The target is a DUF402 domain-containing protein from Actinomycetes: MSDRRWRPGETVVERFHRPDGSIGQIHPLRVLEDDGRVLLAWLPAGTPIVGSRLADGRLMRDAPLEQRFRIPRVPVADSWHGASTLRRIPEDEWSSVWWFFDLEGRFKNWYVNLEIPLGRTPGAVDRIDGVLDVVVERDGSWRWDDEDEAEAALEVGRLTLDQFDRLRAEGERIGALAERGAYPFDGTGTDFRPDAGWPAPELPAELSPRSGGGSAPARR

The starting binder is a nanobody: EVQLVESGGGVVQPGGSLRLSCAASGFIESILLAYWYRQAAGIERELIASITSGGSTDYVDSVKGRFTISRDNSENTMYLQMNSLRAEDTGLYYCAALVGLVDEPSDLYWGQGTLVTVSS

The predicted pose of the binder on its target:
């Protein structure tokens, strides 16, 4: 376990690395709890983040599957859209669990981001995004998300076969928890409300990408 | 490119019904969360209904019991069935969808809106 332990109210970033050593995305988080192994943190919708796009300017999901992992990525100024997230990020598990809250603050479902843990550095929890993910509904039903993208990632070496097998096993472990209604899918955190006294987390200035014409407008 | 296109808006008398559709196109694996919003003239856009990929729904009180959000995952389409329409339901109706998290944050896409007018 890392000796690094953050206090409630601090800002840290979740930093997503690519296998080639480059940094993909950076999400600022408001720390709620941290025991040195499991970080519980908040990212509200609308928060500025470091996003990424393909070097040709497209978002990855806007490109054909066969191109998504072959074209280099560049960092861009972006915003976290669509849902606020409470996140459980453990040092020693190949997943993080995100509670999705709609823009009116109602709990909707869980998104389980499968990830390869890389440990902590000052101010950051470091992960490689696993491409493959799990969605868990309020009734405990669950499904894989992005299986064909994960297969494409495997074909081009973005994931090794060993990594793919580990991520799939983690998704199956998560699915078994969901089916049993076991933590974190037992209702814990589903009534969460952010502390009105804590502002949205901000990217540290040194991490913001440079922009010649300013940031892209946030999407509504 | 990912696009959302609404259709089904129009003019209807009070007490009438309309069914709005929102079709997603582009390289989309799934829609994680989908929403209907409406915007009356001079008022901020309001969330009125939402649905998860698993079919779990929520509504604001002003439409509960009259409006039904649904989705057809096989066609990447969602719907808003609007019954017992009232004059105050007049406005521009937008769909929005939170689309897949593949090696990047989820992204919220918006349609251009479809106009619903409830008048006698």
């Amino acid at each position: 376990m890392s000796d690094r332990r953050w206090r409630p109210g601090e800002t840290v970033v979740e930093r997503f690395h690519r296998p080639d050593g480059s940094i993909g995305q950076i999400h600022p988080l408001r720390v709620l709890e941290d025991d040195g192994r499991v970080l519980l943190a908040w990212l509200p919708a609308g928060t500025p983040i470091v996003g990424s796009r393909l070097a040709d300017g497209r978002l990855m999901r806007d490109a054909p599957l066969e191109q998504r992992f072959r074209i280099p990525r560049v960092p861009v100024a972006d915003s976290w859209h669509g849902a606020s997230t409470l996140r459980r990020i453990p040092e020693d598990e190949w997943s993080s669990v995100w509670w999705f809250f709609d823009l009116e603050g109602r709990f909707k479902n869980w998104y389980v981001n499968l990830e390869i843990p890389l440990g902590r550095t000052p101010g950051a929890v470091d992960r490689i995004d696993g491409v493959l993910d799990v969605v868990v509904e309020r009734d405990g039903s669950w499904r894989w998300d992005d299986e064909d993208e994960a297969e494409a990632a495997l074909e081009v070496g973005r994931l090794t076969l060993d990594q793919f097998d580990r991520l799939r096993a983690e998704g199956e472990r998560i699915g078994a928890l969901a089916e049993r209604g076991a933590y974190p899918f037992d209702g814990t955190g589903t009534d969460f409300r952010p502390d009105a006294g804590w502002p949205a987390p901000e990217l540290p200035a040194e991490l913001s990408p440079r922009s010649g014409g300013g940031s892209a407008p946030a999407r509504r | 490119e990912v696009q959302l296109v609404e259709s089904g808006g129009g003019v209807v008398q009070p007490g009438g019904s309309l069914r709005l559709s929102c079709a997603a196109s582009g390289f989309i694996e799934s829609i994680l969360l989908a929403y209907w919003y409406r915007q009356a003239a001079g008022i901020e856009r309001e969330l009125i209904a939402s649905i998860t990929s698993g079919g779990s729904t929520d509504y604001v009180d002003s439409v509960k019991g009259r409006f039904t959000i649904s989705r057809d995952n096989s066609e990447n389409t969602m719907y808003l069935q609007m019954n017992s329409l009232r004059a105050e339901d007049t406005g521009l109706y937008y769909c929005a969808a939170l689309v897949g998290l593949v090696d990047e944050p989820s992204d919220l896409y918006w349609g251009q809106g479809t106009l619903v007018t409830v008048s006698s």

The target site combines an aromatic patch (Trp80, Phe100, Tyr111) with basic residues such as Arg61 and Lys108 and acidic ones such as Glu137 and Glu149. All three CDR loops of the binder reach it. Every structure and outcome here is computed, and none is measured. Numbering runs sequentially along each chain, without an antibody scheme. Each step makes substitutions in the baseline, the best binder so far.

Q: Binder Phe27 in CDR1 rests against target Arg68, and binder Leu108 in CDR3 against target Gly82. What do Phe27Arg and Leu108Tyr do?

A: They are predicted to weaken binding greatly, and no reliable pose emerges. Arginine may repel target Arg68, or tyrosine may crowd its neighbours.

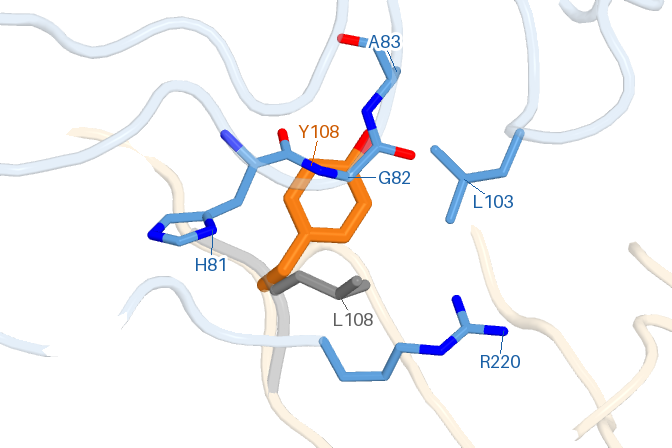
Leu108Tyr is overlaid on the baseline pose, with the old side chain gray, the new one orange, and target residues including His81 and Gly82 blue. Throughout, dashed lines are the polar contacts of just the one model drawn; a bond that most other predictions lack is treated as absent in the text.

Q: In CDR2, binder Ser53 hydrogen-bonds to target Glu137 and Arg143. How does Ser53Lys fare?

A: Predicted binding weakens sharply, with no dependable pose. Lysine could pair with the glutamate, but is probably too long and too near the arginine.

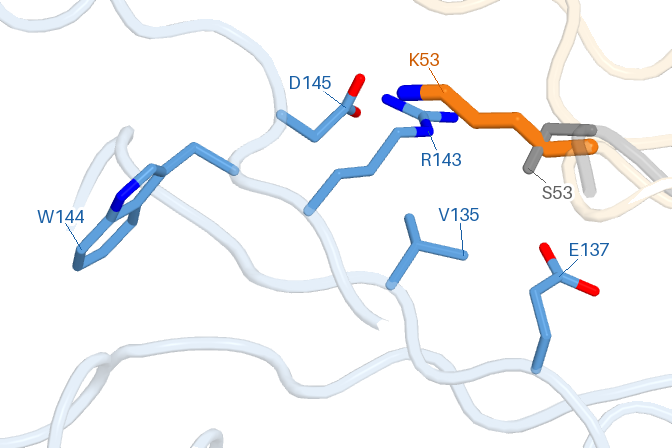
Ser53Lys is overlaid near target Glu137 and Arg143.

Q: Binder Glu104 in CDR3 touches target Met60 and hydrogen-bonds to the backbone there and at Arg61. What follows from Glu104Asp?

A: This is predicted to strengthen binding, and it enters the baseline. Asp104 lies against target Arg61 and forms a salt bridge with it, suggesting that the shorter side chain places its charge better. Binder Ser106 also meets target Trp80, while binder Pro105 leaves target Ile49.

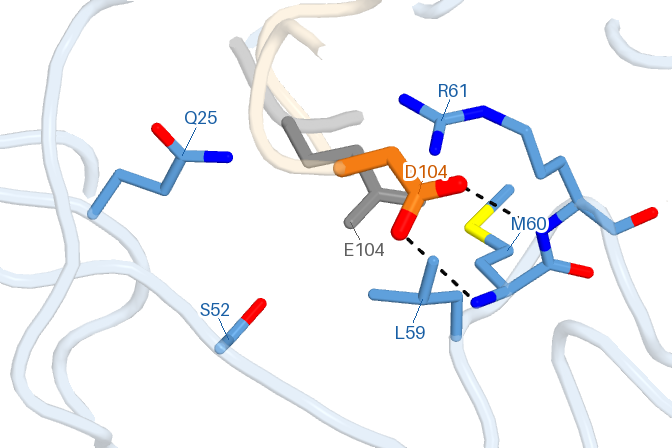
Glu104Asp appears with target Met60 and Arg61.

Q: The backbone of binder Gly54 in CDR2 hydrogen-bonds to target Glu137, and binder Val102 in CDR3 grazes target Asp129. What about Gly54Asn with Val102Phe?

A: Together they are expected to weaken binding severely. No trustworthy pose shows why, though the loop may need glycine's flexibility, or the ring may not fit.

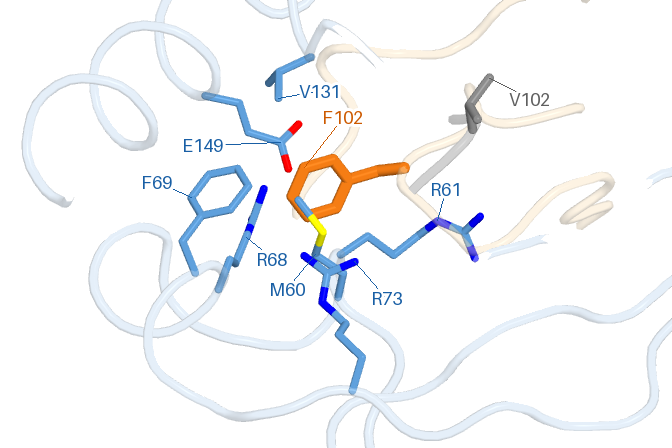
Val102Phe is overlaid among target Phe69, Val131 and Glu149.

Q: Binder Ser53 bonds to target Glu137 and Arg143, while binder Leu98 in CDR3 contacts target Gly82 and Phe100. What comes of Ser53Arg and Leu98Ile?

A: Modelled binding is far weaker, and the pose is uncertain. The echo of Ser53Lys suggests that long cations suit position 53 poorly, although isoleucine may contribute.

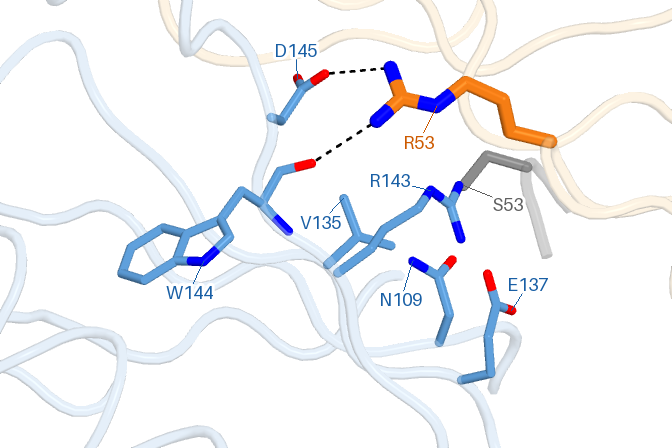
Ser53Arg is shown with target Glu137, Arg143 and Asp145.

Q: Binder Ser56 in CDR2 lightly brushes target Glu137 and Arg138, as binder Asp107 in CDR3 does target Arg61 and His81. How do Ser56Thr and Asp107Glu compare?

A: The pair is predicted to strengthen binding, and both carry forward. Thr56 hydrogen-bonds to target Glu137, while binder Glu107 remains peripheral. The new bond may help, but neither substitution is tested alone. The gain comes despite binder Asp103 losing its salt bridge to target Arg158 and nearing the target's acidic Glu149.

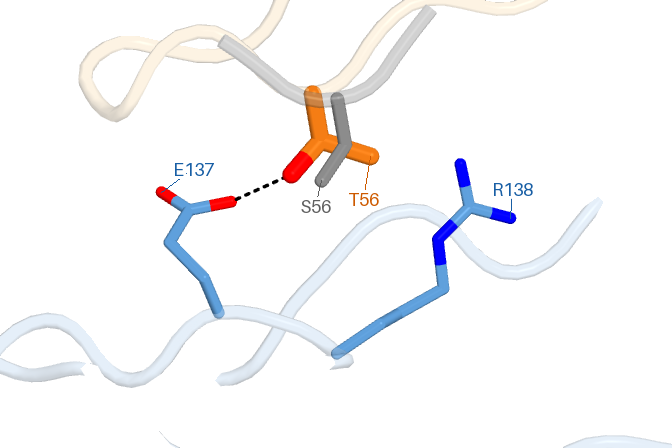
Ser56Thr appears beside target Glu137 and Arg138.

Q: Binder Asp58 in CDR2 forms salt bridges with target Lys108 and Arg138. Binder Val102 now contacts target Phe16, Trp98 and Asp129, its backbone bonding to Gln25. What happens with Asp58Glu and Val102Tyr?

A: Binding is predicted to weaken greatly. Glu58 keeps the bridges, and Tyr102 lies against target Met60, Phe69, Asp129 and Val131 and bonds to Arg158. However, binder Tyr35 loses its hydrogen bond to target Gly82, so accommodating the larger residues may disturb the wider interface.

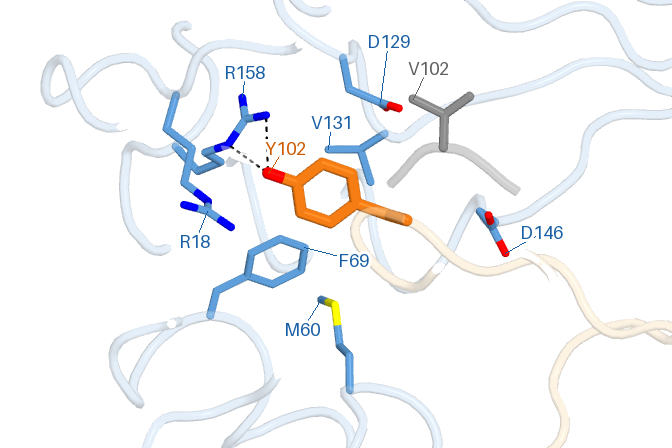
Val102Tyr is shown near target Phe69 and Arg158, with the old binder laid onto the new pose.

Q: Binder Leu33 in CDR1 touches target Phe100 and Lys108, and binder Asp104 holds target Met60 and Arg61. What do Leu33Ile and Asp104Gly bring?

A: They bring a large predicted weakening and no reliable pose. Glycine cannot keep the salt bridge to target Arg61, a plausible cause that this step does not isolate.

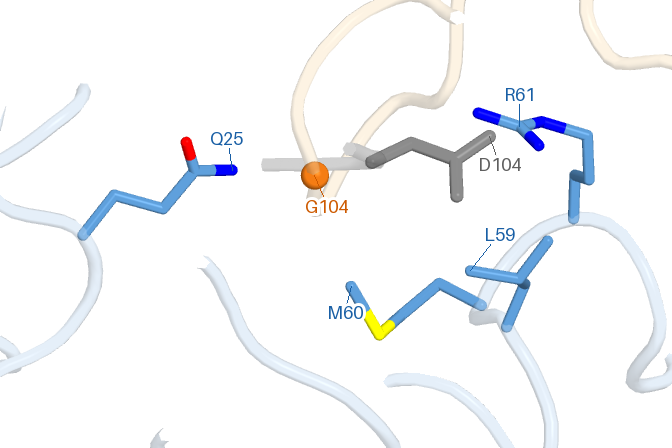
Asp104Gly is overlaid beside target Met60 and Arg61.

Q: Binder Phe27 now only skims target Arg61 and Arg68, while binder Ser106 in CDR3 hydrogen-bonds to the backbone of target His81. What about Phe27Ser with Ser106Glu?

A: Computed binding weakens markedly, leaving the pose unresolved. Glutamate cannot donate a hydrogen bond as serine does, though losing the ring may also matter.

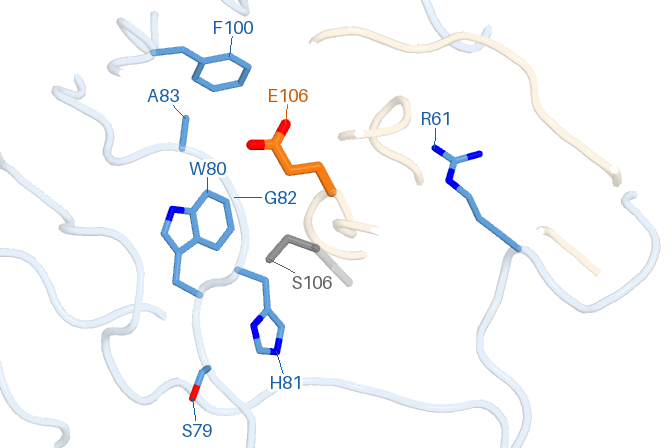
Ser106Glu appears with target Trp80 and His81.

Q: Binder Val99 in CDR3 leans on target Arg61. What does Val99Ile do?

A: It is predicted to weaken binding, so valine stays. Isoleucine touches the same arginine, and the contacts do not explain the loss.

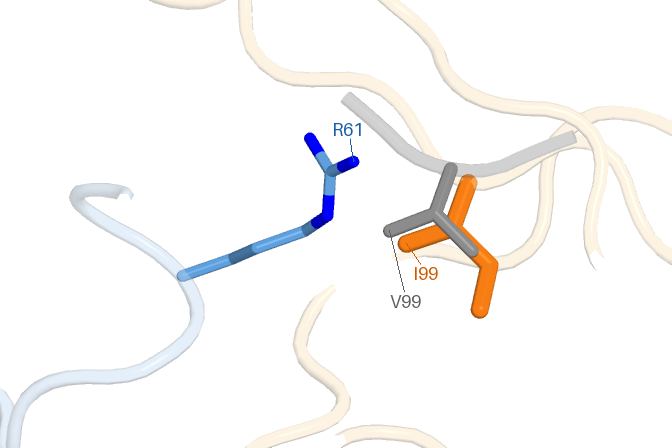
Val99Ile is shown against target Arg61.

Q: Binder Leu98 touches target Gly82, and binder Ser106 bonds to target His81. How do Leu98Asn and Ser106Tyr fare?

A: The prediction is much weaker binding, without a settled pose. Asparagine may give up useful nonpolar contact, and tyrosine may be too large for serine's place.

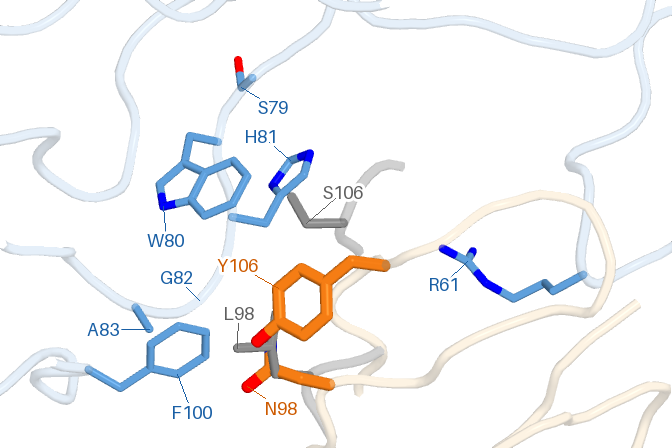
Ser106Tyr and Leu98Asn are overlaid near target His81, Gly82 and Phe100.

Q: Binder Gly100 in CDR3 makes only glancing contact with target Arg61. What is the effect of Gly100Leu?

A: This step is predicted to weaken binding severely and yields no dependable pose. With its present neighbours, the loop may struggle to accommodate leucine.

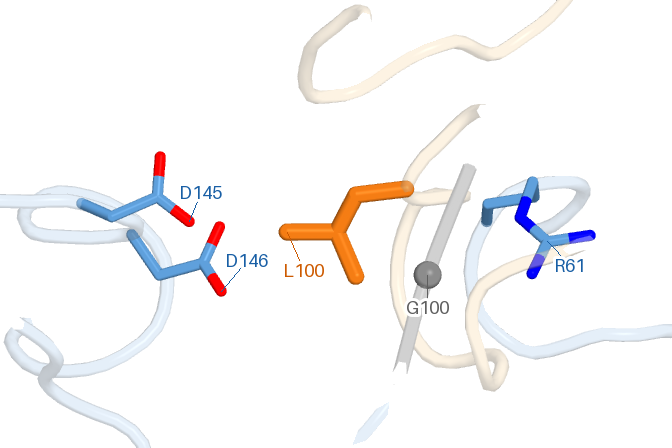
Gly100Leu is overlaid near target Arg61, Asp145 and Asp146.

Q: Binder Glu29 in CDR1 sits near the like charge of target Asp148, and binder Gly100 grazes target Arg61. What follows from Glu29Asp and Gly100Arg?

A: Expected binding is far weaker, and the pose is unclear. Aspartate retains the negative charge, while the added arginine may crowd the loop or repel target Arg61.

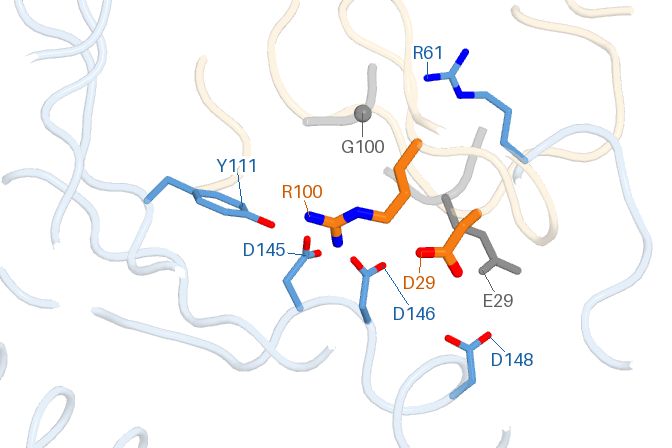
Glu29Asp and Gly100Arg are overlaid near target Arg61 and Asp148.

Q: Binder Tyr35 in CDR1 bonds to the target's Gly82 backbone and touches its Asp102. Binder Thr52 in CDR2 contacts target Lys108 and Asn109 and bonds to Glu137. What do Tyr35Phe and Thr52Arg do?

A: They greatly weaken predicted binding, and no credible pose results. Both remove hydrogen-bonding hydroxyls, and arginine may also clash with target Lys108.

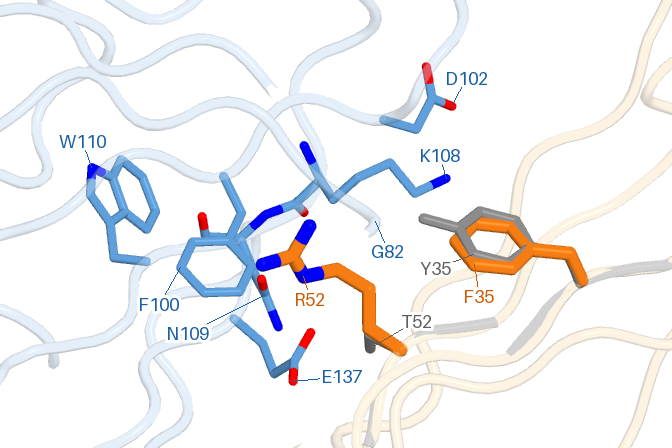
Thr52Arg and Tyr35Phe are overlaid near target Gly82, Lys108 and Glu137.

Q: Binder Gly54 still bonds through its backbone to target Glu137. What happens with Gly54Ser?

A: Even this small addition is predicted to weaken binding sharply, leaving no reliable pose. The turn may need a backbone shape that favors glycine, which would also fit the Gly54Asn step.

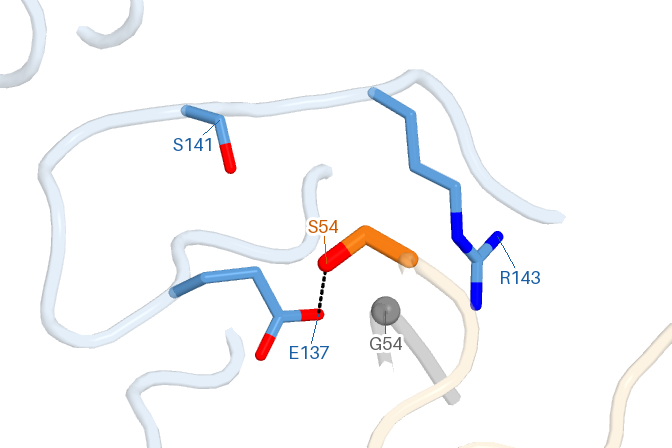
Gly54Ser appears with target Glu137, Ser141 and Arg143.

Q: Binder Val99 contacts target Arg61, and binder Val102 contacts target Phe16, Trp98 and Asp129. How about Val99Trp with Val102Phe?

A: Modelled binding weakens greatly. Trp99 stays on target Arg61, but binder Phe102 sits against target Phe69, Val131 and Glu149. Binder Tyr35 leaves target Asp102, and binder Thr56 loses its bond to target Glu137, again suggesting that bulk shifts the interface.

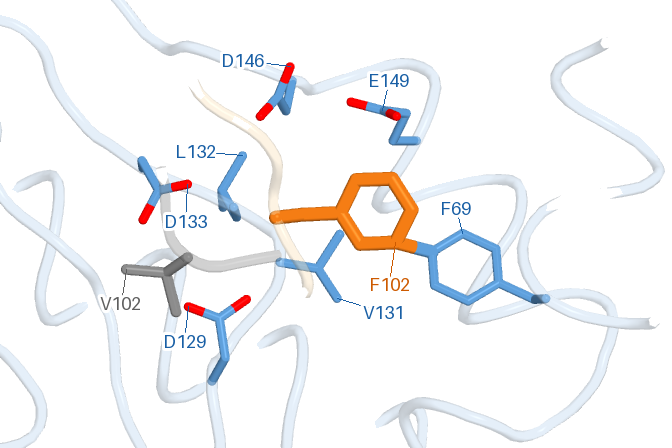
Val102Phe is shown near target Phe69 and Val131, with the old binder laid onto the new pose.

Q: Binder Asp103 pairs with target Arg73 but lies near the target's acidic Asp129 and Glu149, while binder Asp104 pairs with target Arg61. What comes of Asp103Asn and Asp104Arg?

A: A steep weakening is predicted, with the pose undetermined. Losing the salt bridges and facing target Arg61 with another cation probably outweighs any relief from acidic repulsion.

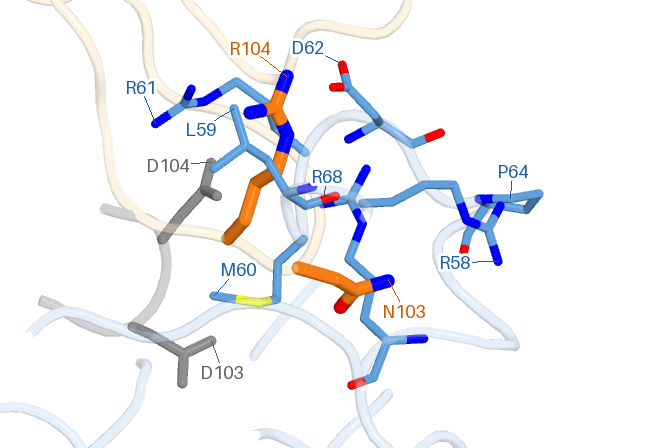
Asp103Asn and Asp104Arg are overlaid near target Met60, Arg61 and Asp62.

Q: Binder Val99 rests on target Arg61, which binder Gly100 hardly reaches. What do Val99Ile and Gly100Leu do together?

A: They are predicted to strengthen binding and are kept, although each alone weakens it in the model. Ile99 stays on target Arg61, while binder Leu100 reaches target Trp80, Phe100 and Tyr111. Binder Leu98 gains target Ala83 and binder Leu101 gains target Met60 and Glu149. Binder Asp103 escapes its acidic neighbours, though binder Tyr35 loses its bond to target Gly82. Isoleucine may help the loop adopt a shape that buries leucine in the aromatic patch.

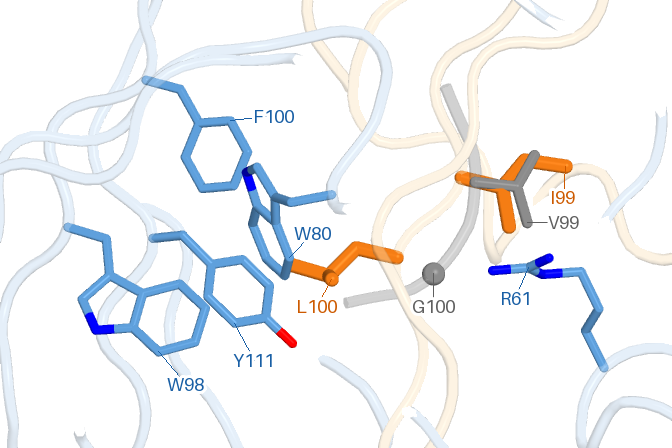
Gly100Leu and Val99Ile appear with target Arg61, Trp80, Phe100 and Tyr111.

The best design carries Ser56Thr, Val99Ile, Gly100Leu, Glu104Asp and Asp107Glu, and is predicted to bind far more strongly than the start: EVQLVESGGGVVQPGGSLRLSCAASGFIESILLAYWYRQAAGIERELIASITSGGTTDYVDSVKGRFTISRDNSENTMYLQMNSLRAEDTGLYYCAALILLVDDPSELYWGQGTLVTVSS

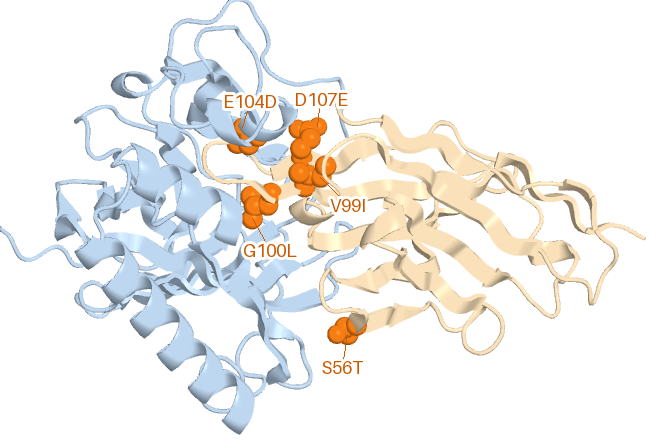
The whole complex shows the target in pale blue, the binder in pale orange, and side chains that differ from the start as orange spheres.

For this target, the predictions favor a CDR3 with a nonpolar stretch followed by acids. Binder Leu100, together with Ile99, covers the aromatic patch alongside binder Leu32 and Leu98. Binder Asp103, Asp104 and Glu107 pair with target Arg18, Arg61 and Arg219 respectively, and the small binder Ser106 bonds to the target's His81 backbone. In CDR2, they favor compact residues: binder Thr52, Gly54 and Thr56 bond to target Glu137, and binder Asp58 bridges target Lys108 and Arg138.

They disfavor long cations at binder position 53 and replacement of Gly54. From paired substitutions only, they also disfavor aromatics at 102, large residues at 106, and removal of the acids at 103 and 104. Positions 99 and 100 are best judged together, since their separate predicted effects do not foretell their joint one.